Nanobody design against an Asgard glutaredoxin family protein

The target is a glutaredoxin family protein from the Asgard group, possibly one domain of it: MHENLDFVKEDGEKNPCDIQVYALSTCGFCKRGLDFLRNNKITFRYIYVDQLKPDQRMKIKRDLRDKFEERLGFPFVVIDGGDKVLVGFTENKWKVAFLEA

The starting nanobody, numbered sequentially rather than by an antibody scheme, is: QVQLVESGGGLVQAGGSLRLSCAASRRAPSIARMAWFRQAPGKEREFVAKIKLYRGTTTYGDSVKGRFTISRDNAEYLVYLQMDSLKPEDTAVYYCAAYRARLVGSDNEDPDYWGQGTQVTVSS

Modelled complex:
Amino acid sequence: MHENLDFVKEDGEKNPCDIQVYALSTCGFCKRGLDFLRNNKITFRYIYVDQLKPDQRMKIKRDLRDKFEERLGFPFVVIDGGDKVLVGFTENKWKVAFLEA
Amino acid sequence: QVQLVESGGGLVQAGGSLRLSCAASRRAPSIARMAWFRQAPGKEREFVAKIKLYRGTTTYGDSVKGRFTISRDNAEYLVYLQMDSLKPEDTAVYYCAAYRARLVGSDNEDPDYWGQGTQVTVSS
Repeated sequence: MHENLDFVKEDGEKNPCDIQVYALSTCGFCKRGLDFLRNNKITFRYIYVDQLKPDQRMKIKRDLRDKFEERLGFPFVVIDGGDKVLVGFTENKWKVAFLEA
Repeated sequence: QVQLVESGGGLVQAGGSLRLSCAASRRAPSIARMAWFRQAPGKEREFVAKIKLYRGTTTYGDSVKGRFTISRDNAEYLVYLQMDSLKPEDTAVYYCAAYRARLVGSDNEDPDYWGQGTQVTVSS
């Protein structure tokens, strides 16, 4: 999703699923989510939506809301091209998504 | 609004083959998975096959495994059911179903959208 944007890829030892993280650079939950992936050696890619131009940021927020019919919350994680989503950082849900599958 | 349209049903002799198609009339909201179910008269609706659209991962009901193949056309949210080695027991109305993306941790496994169904009749 949004494959034309400059997502930052971080390679880990595990690649359980395709993981795209939409984050805010000033958000503590986003930092905790990204650190969870790093500490567990999981491959993922992320983008800081708040560092994009305003029109791009607004388009991304609209696209996520419309495509998934979810209230936006950050980090917003798209798994396997939209098979599943995570909204916000909750350690137990992130363990289920990325460590126990 | 998503509508699912099945096609390809009909009458076929035992041992024969049919190919069913299912198209979603709209791609928004996101469709993550598509499936086939069937219902014979007087019986409960039975799971036949499911496909995850992104990875193409497939799952089959025990009664059809090895005889039926679910596949997809990535460009169009189009799904096929190839039915080979058909038996009279396969006679049913076949329904296409679709699933939206799920929140992680959701227990809801029910399809979000259903087609109208297409009749398959296998004569002996």

The site combines the target's K67–E70 stretch, an acidic patch of D18, D80 and D83, and a strand through V85 and L86 beside helix residues K93 and A97. The binder's CDR1 and CDR2 cover the first two areas, while CDR3 runs from the first along the strand. Every structure and binding effect described here is predicted by computation, not measured. Each mutant is made from, and compared with, the best design so far, called the reference.

Mutant 1. R100H/R102G changes two CDR3 arginines: R100 forms a salt bridge with target E69, and R102 makes backbone hydrogen bonds to target D83 and V85. Predicted binding is much weaker. G102 keeps those bonds, but H100 only grazes E69. Losing the charge pair is a plausible cause, though glycine may also loosen the loop.

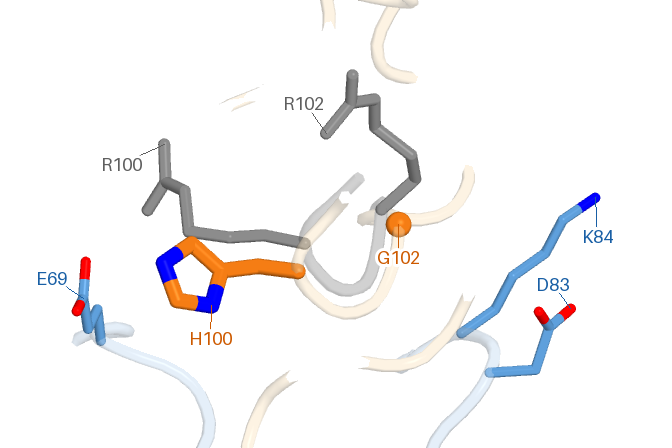
R100H and R102G near target E69, D83 and K84, with old side chains gray, new ones orange and target residues blue. The close-ups each come from a single predicted structure, whose polar contacts are dashed; the text goes by what most predictions agree on, which may be fewer bonds.

Mutant 2. P29F/R33N alters CDR1, where P29 rests on target E69 and R33 pairs with target D83. The mutant is a poorer predicted binder. F29 lies against target D66 and K67, while N33 offers D83 only a neutral hydrogen bond. Binder K52 picks up a salt bridge to D83, apparently without making up the difference.

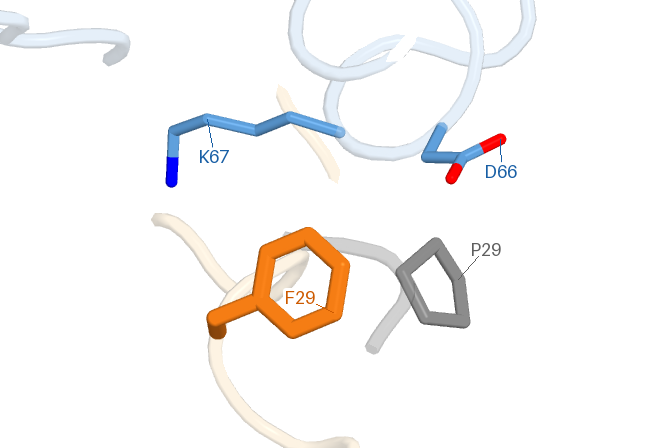
P29F near target D66 and K67, with the old binder laid onto the new pose.

Mutant 3. R100Q/V104T replaces the partner of target E69 and a CDR3 valine that touches target K84, L86 and A97. Predicted binding falls sharply, and no reliable pose emerges. Removing a charge and placing a hydroxyl on a largely nonpolar surface could each be costly.

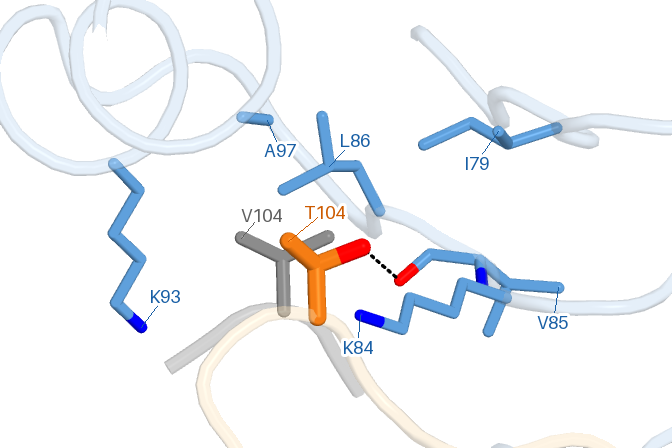
V104T near target I79, V85, L86 and A97.

Mutant 4. Y54N/R102L changes backbone-bonded R102 and a CDR2 tyrosine that covers target D18, D80 and G81 and hydrogen-bonds to D18. This is a far poorer predicted binder. L102 keeps the backbone bonds and adds contact with target K84, but N54 hardly reaches the surface. Asparagine is probably too small to replace the ring.

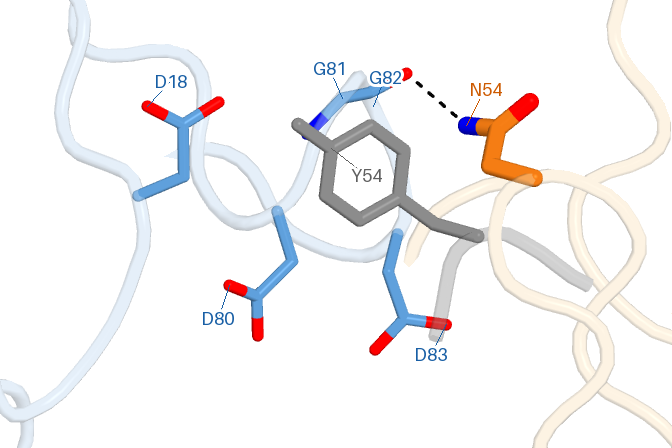
Y54N near target D18, D80 and G81.

Mutant 5. Y54W/R102G revisits the ring over target D18, D80 and G81 and the arginine beside the target strand. Predicted binding is weaker. W54 covers the same residues without the D18 hydrogen bond, and G102 retains its backbone bonds. The loss is smaller than in mutant 1, which shares R102G, hinting that R100H costs more than Y54W.

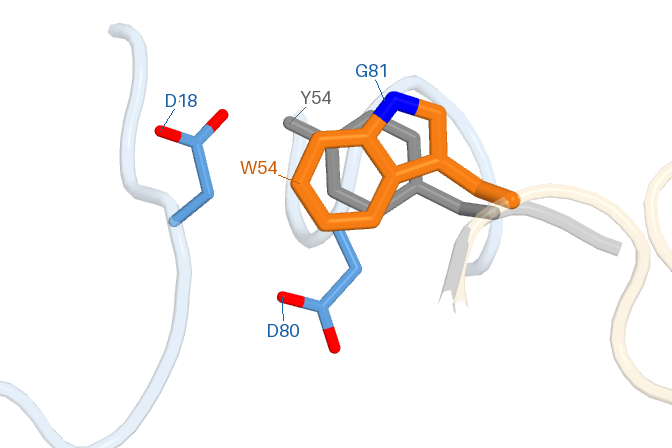
Y54W near target D18, D80 and G81.

Mutant 6. R33Y/L103R swaps the arginine paired with target D83 and a CDR3 leucine lying on target E70 and V85. The result is a much poorer predicted binder that cannot be placed with confidence. Tyrosine cannot supply the salt bridge, and arginine may suit the nonpolar V85 badly despite the nearby glutamate.

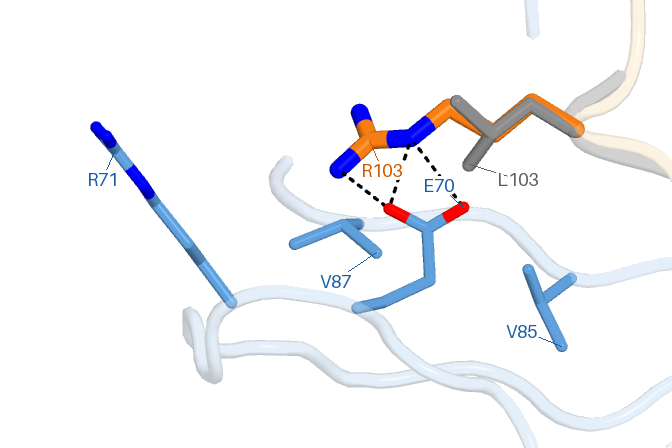
L103R near target E70, R71, V85 and V87.

Mutant 7. S30N/A101V enlarges CDR1's S30, which touches target K67 and bonds to its backbone, and CDR3's A101, which sits on target F68. Predicted binding weakens. N30 leaves K67 to hydrogen-bond with target E69. V101 reaches more of the target, but binder R102 loses its backbone bond to D83, so the added bulk may displace the loop.

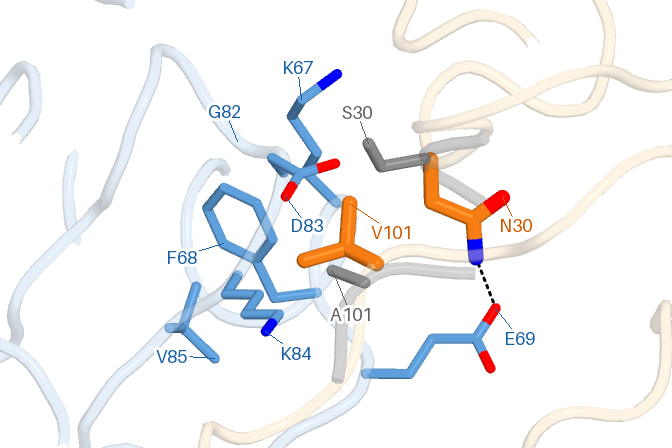
S30N and A101V near target K67, F68, E69 and V85.

Mutant 8. In A32S/R55Q, the outgoing CDR1 alanine touches target D83 and the CDR2 arginine forms a salt bridge with target D80. Predicted binding is far weaker. S32 still touches D83, and Q55 hydrogen-bonds to D80. With the contacts so similar, the missing positive charge is a likely culprit, although serine's polarity may contribute.

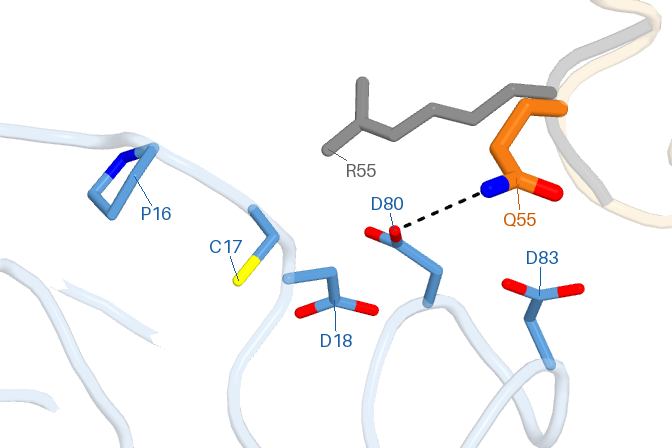
R55Q near target D18, D80 and D83.

Mutant 9. A32V/Y54E replaces the alanine against target D83 and the ring over target D18, D80 and G81. It is a much poorer predicted binder. V32 adds contact with target G82, but E54 keeps only G81 and comes close to target E3. An acid in these acidic surroundings is probably repelled.

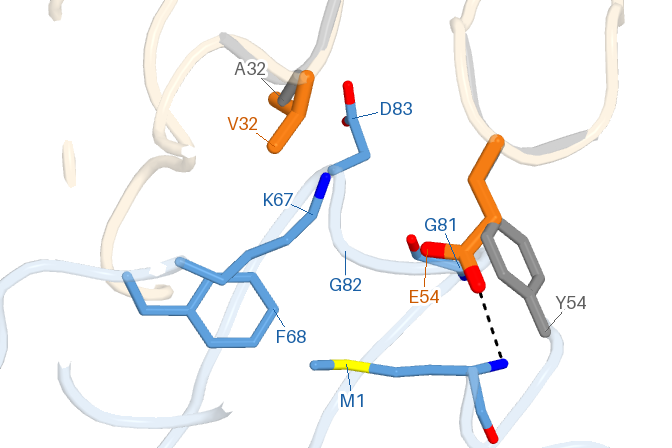
A32V and Y54E near target G81, G82 and D83, with the old binder laid onto the new pose.

Mutant 10. S30T/Y54F adds a methyl to the serine on target K67 and removes the hydroxyl from the tyrosine bonded to target D18. Predicted binding is stronger, and both swaps enter the reference. T30 makes an additional hydrogen bond to the K67 backbone and touches target F68, while F54 preserves the ring's contacts. Threonine's closer fit may explain the gain, but neither swap is tested alone.

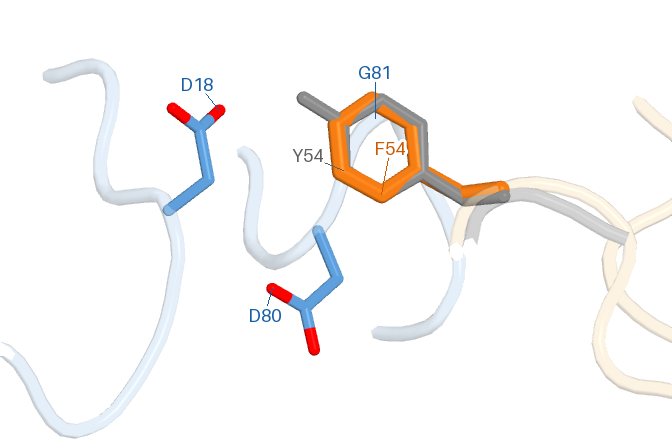
Y54F near target D18, D80 and G81.

Mutant 11. T30K/F54L changes the threonine on target K67 and F68 and the ring on target D18, D80 and G81. Predicted binding is much weaker, with no dependable pose. Lysine may be too long or be repelled by K67, and leucine lacks a flat aromatic face.

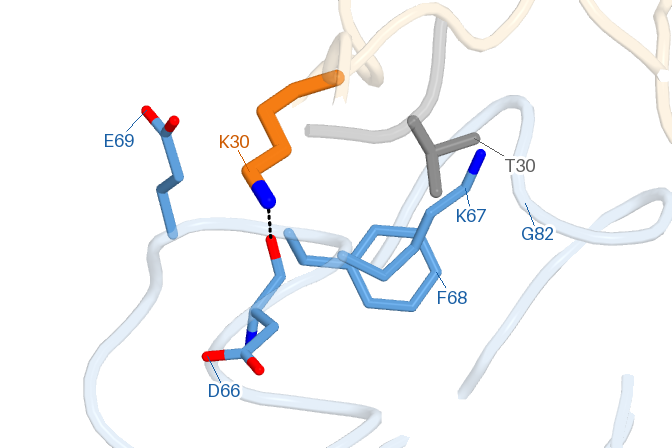
T30K near target K67, F68 and E69.

Mutant 12. A32N/R55Y replaces the residues contacting target D83 and D80, respectively. The mutant is a far poorer predicted binder, and its placement is uncertain. As in mutant 8, position 32 turns polar while position 55 loses its charge, so the two explanations remain entangled.

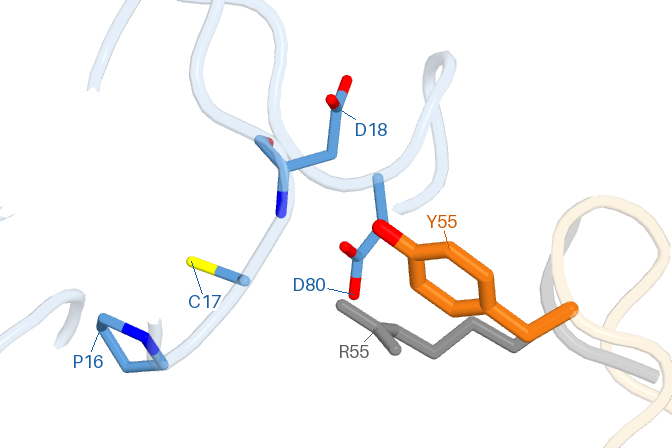
R55Y near target D18 and D80, with the mutant laid onto the earlier design's pose.

Mutant 13. T30S/R102N restores serine beside target K67 and replaces the arginine whose backbone bonds to target D83 and V85. Predicted binding drops steeply, leaving no trustworthy pose. Serine is compatible with a defined pose in the starting design, so suspicion falls more on N102.

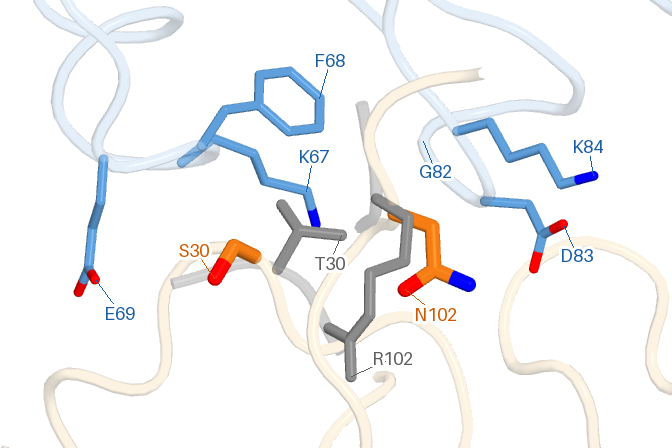
T30S and R102N near target K67, F68, D83 and K84.

Mutant 14. P29Y/S106D changes the proline on target E69 and a CDR3 serine with no lasting target contact. This is a better predicted binder and becomes the reference. Y29 lies on target D66, hydrogen-bonds to it and makes a backbone-mediated bond with target K67. Binder R27 gains salt bridges to D66 and E69, while T30 and F54 shed some contacts. A repositioned CDR1 seems the likely benefit, though D106, still without steady contact, could act indirectly.

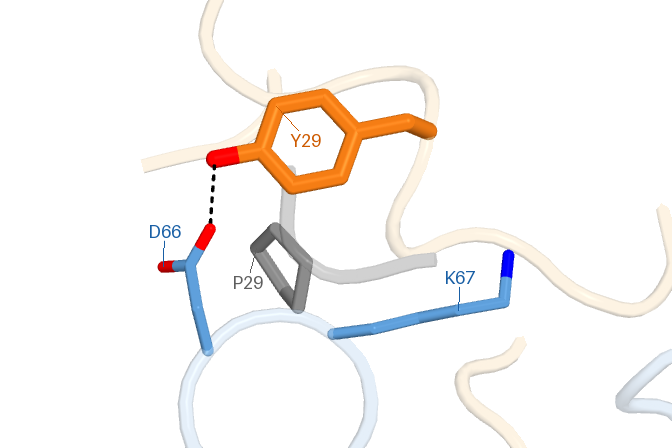
P29Y near target D66 and K67, with the old binder laid onto the new pose.

Mutant 15. A32M/F54Y lengthens the alanine on target D83 and returns the hydroxyl to the ring, now touching target D80 and G81. Predicted binding is stronger, so the reference takes both swaps. M32 spans target K67, F68, G82 and D83, and Y54 regains its hydrogen bond to target D18. Flexible methionine plausibly fills space that alanine leaves open, but the tyrosine may share the credit.

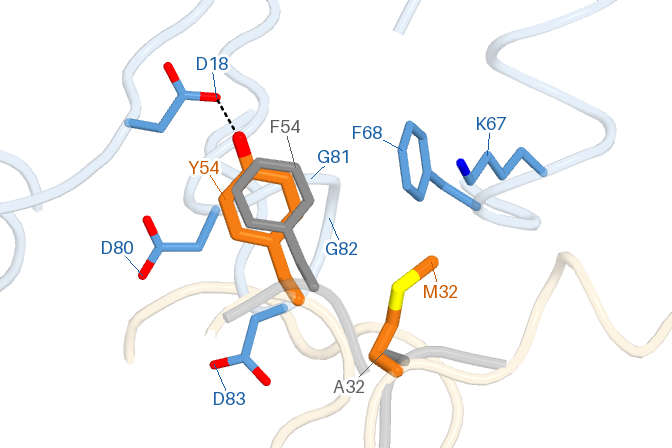
A32M and F54Y near target D18, K67, F68, D80 and D83.

Mutant 16. K52Y/V104I swaps a CDR2 lysine that just brushes target D83 and the valine on target L86, K93 and A97. The mutant is a poorer predicted binder. Y52 remains peripheral, while I104 adds contacts with target I79 and K84. The contacts do not explain the decline; crowding or the loss of a positive charge near D83 is possible.

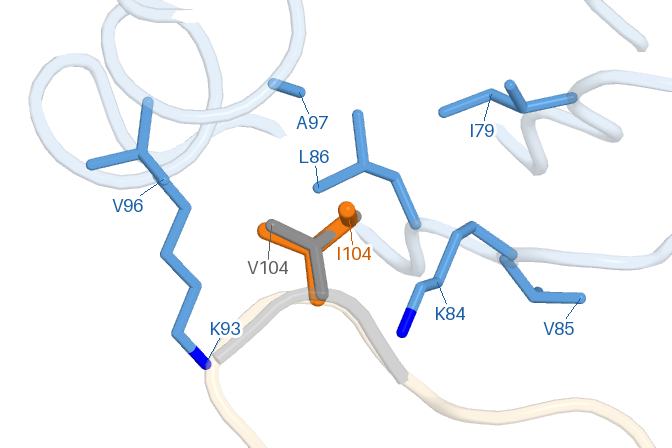
V104I near target I79, K84, L86, K93 and A97.

Mutant 17. Y54H/R102A replaces the tyrosine bonded to target D18 and the arginine backbone-bonded to target V85. Predicted binding is far weaker. H54 touches target D80 and G81 but loses D18, while A102 keeps the V85 bond and adds one to D83. The smaller ring may cover too little, and arginine may help through its overall charge.

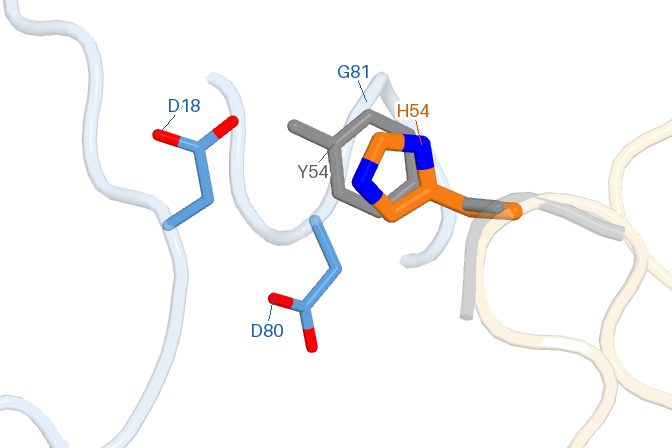
Y54H near target D18, D80 and G81.

The best design is mutant 15, which carries P29Y/S30T/A32M/S106D, with position 54 back at tyrosine. It is a far better predicted binder than the starting nanobody, and its interface is modelled with confidence.

Its sequence is: QVQLVESGGGLVQAGGSLRLSCAASRRAYTIMRMAWFRQAPGKEREFVAKIKLYRGTTTYGDSVKGRFTISRDNAEYLVYLQMDSLKPEDTAVYYCAAYRARLVGDDNEDPDYWGQGTQVTVSS

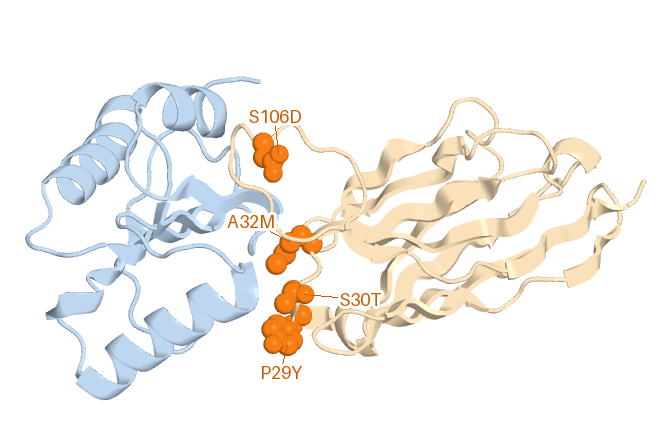
The final complex, with the target pale blue, the binder pale orange and side chains that differ from the start as orange spheres.

The swaps all come in pairs, so preferences at single positions are inferences. The predictions favor positive charge facing the target's acids: binder R27 at D66 and E69, R33 at D83, R55 at D80 and R100 at E69. In the binder's CDR1 they favor tyrosine at 29, threonine at 30 and methionine at 32, together covering target D66–F68 and reaching D83. Binder position 54 does best with tyrosine or phenylalanine over target D80 and G81.

Along the target strand, the predictions favor backbone hydrogen bonds to V85 and the binder's original nonpolar A101, L103 and V104. They also favor keeping R102: every mutant replacing it fares worse, although its steady contacts are through the backbone. They discourage removing the binder's interface arginines, putting small or acidic residues at 54, introducing polar residues at 32, 103 or 104, and adding bulk at 101 or 104 merely to touch more of the target.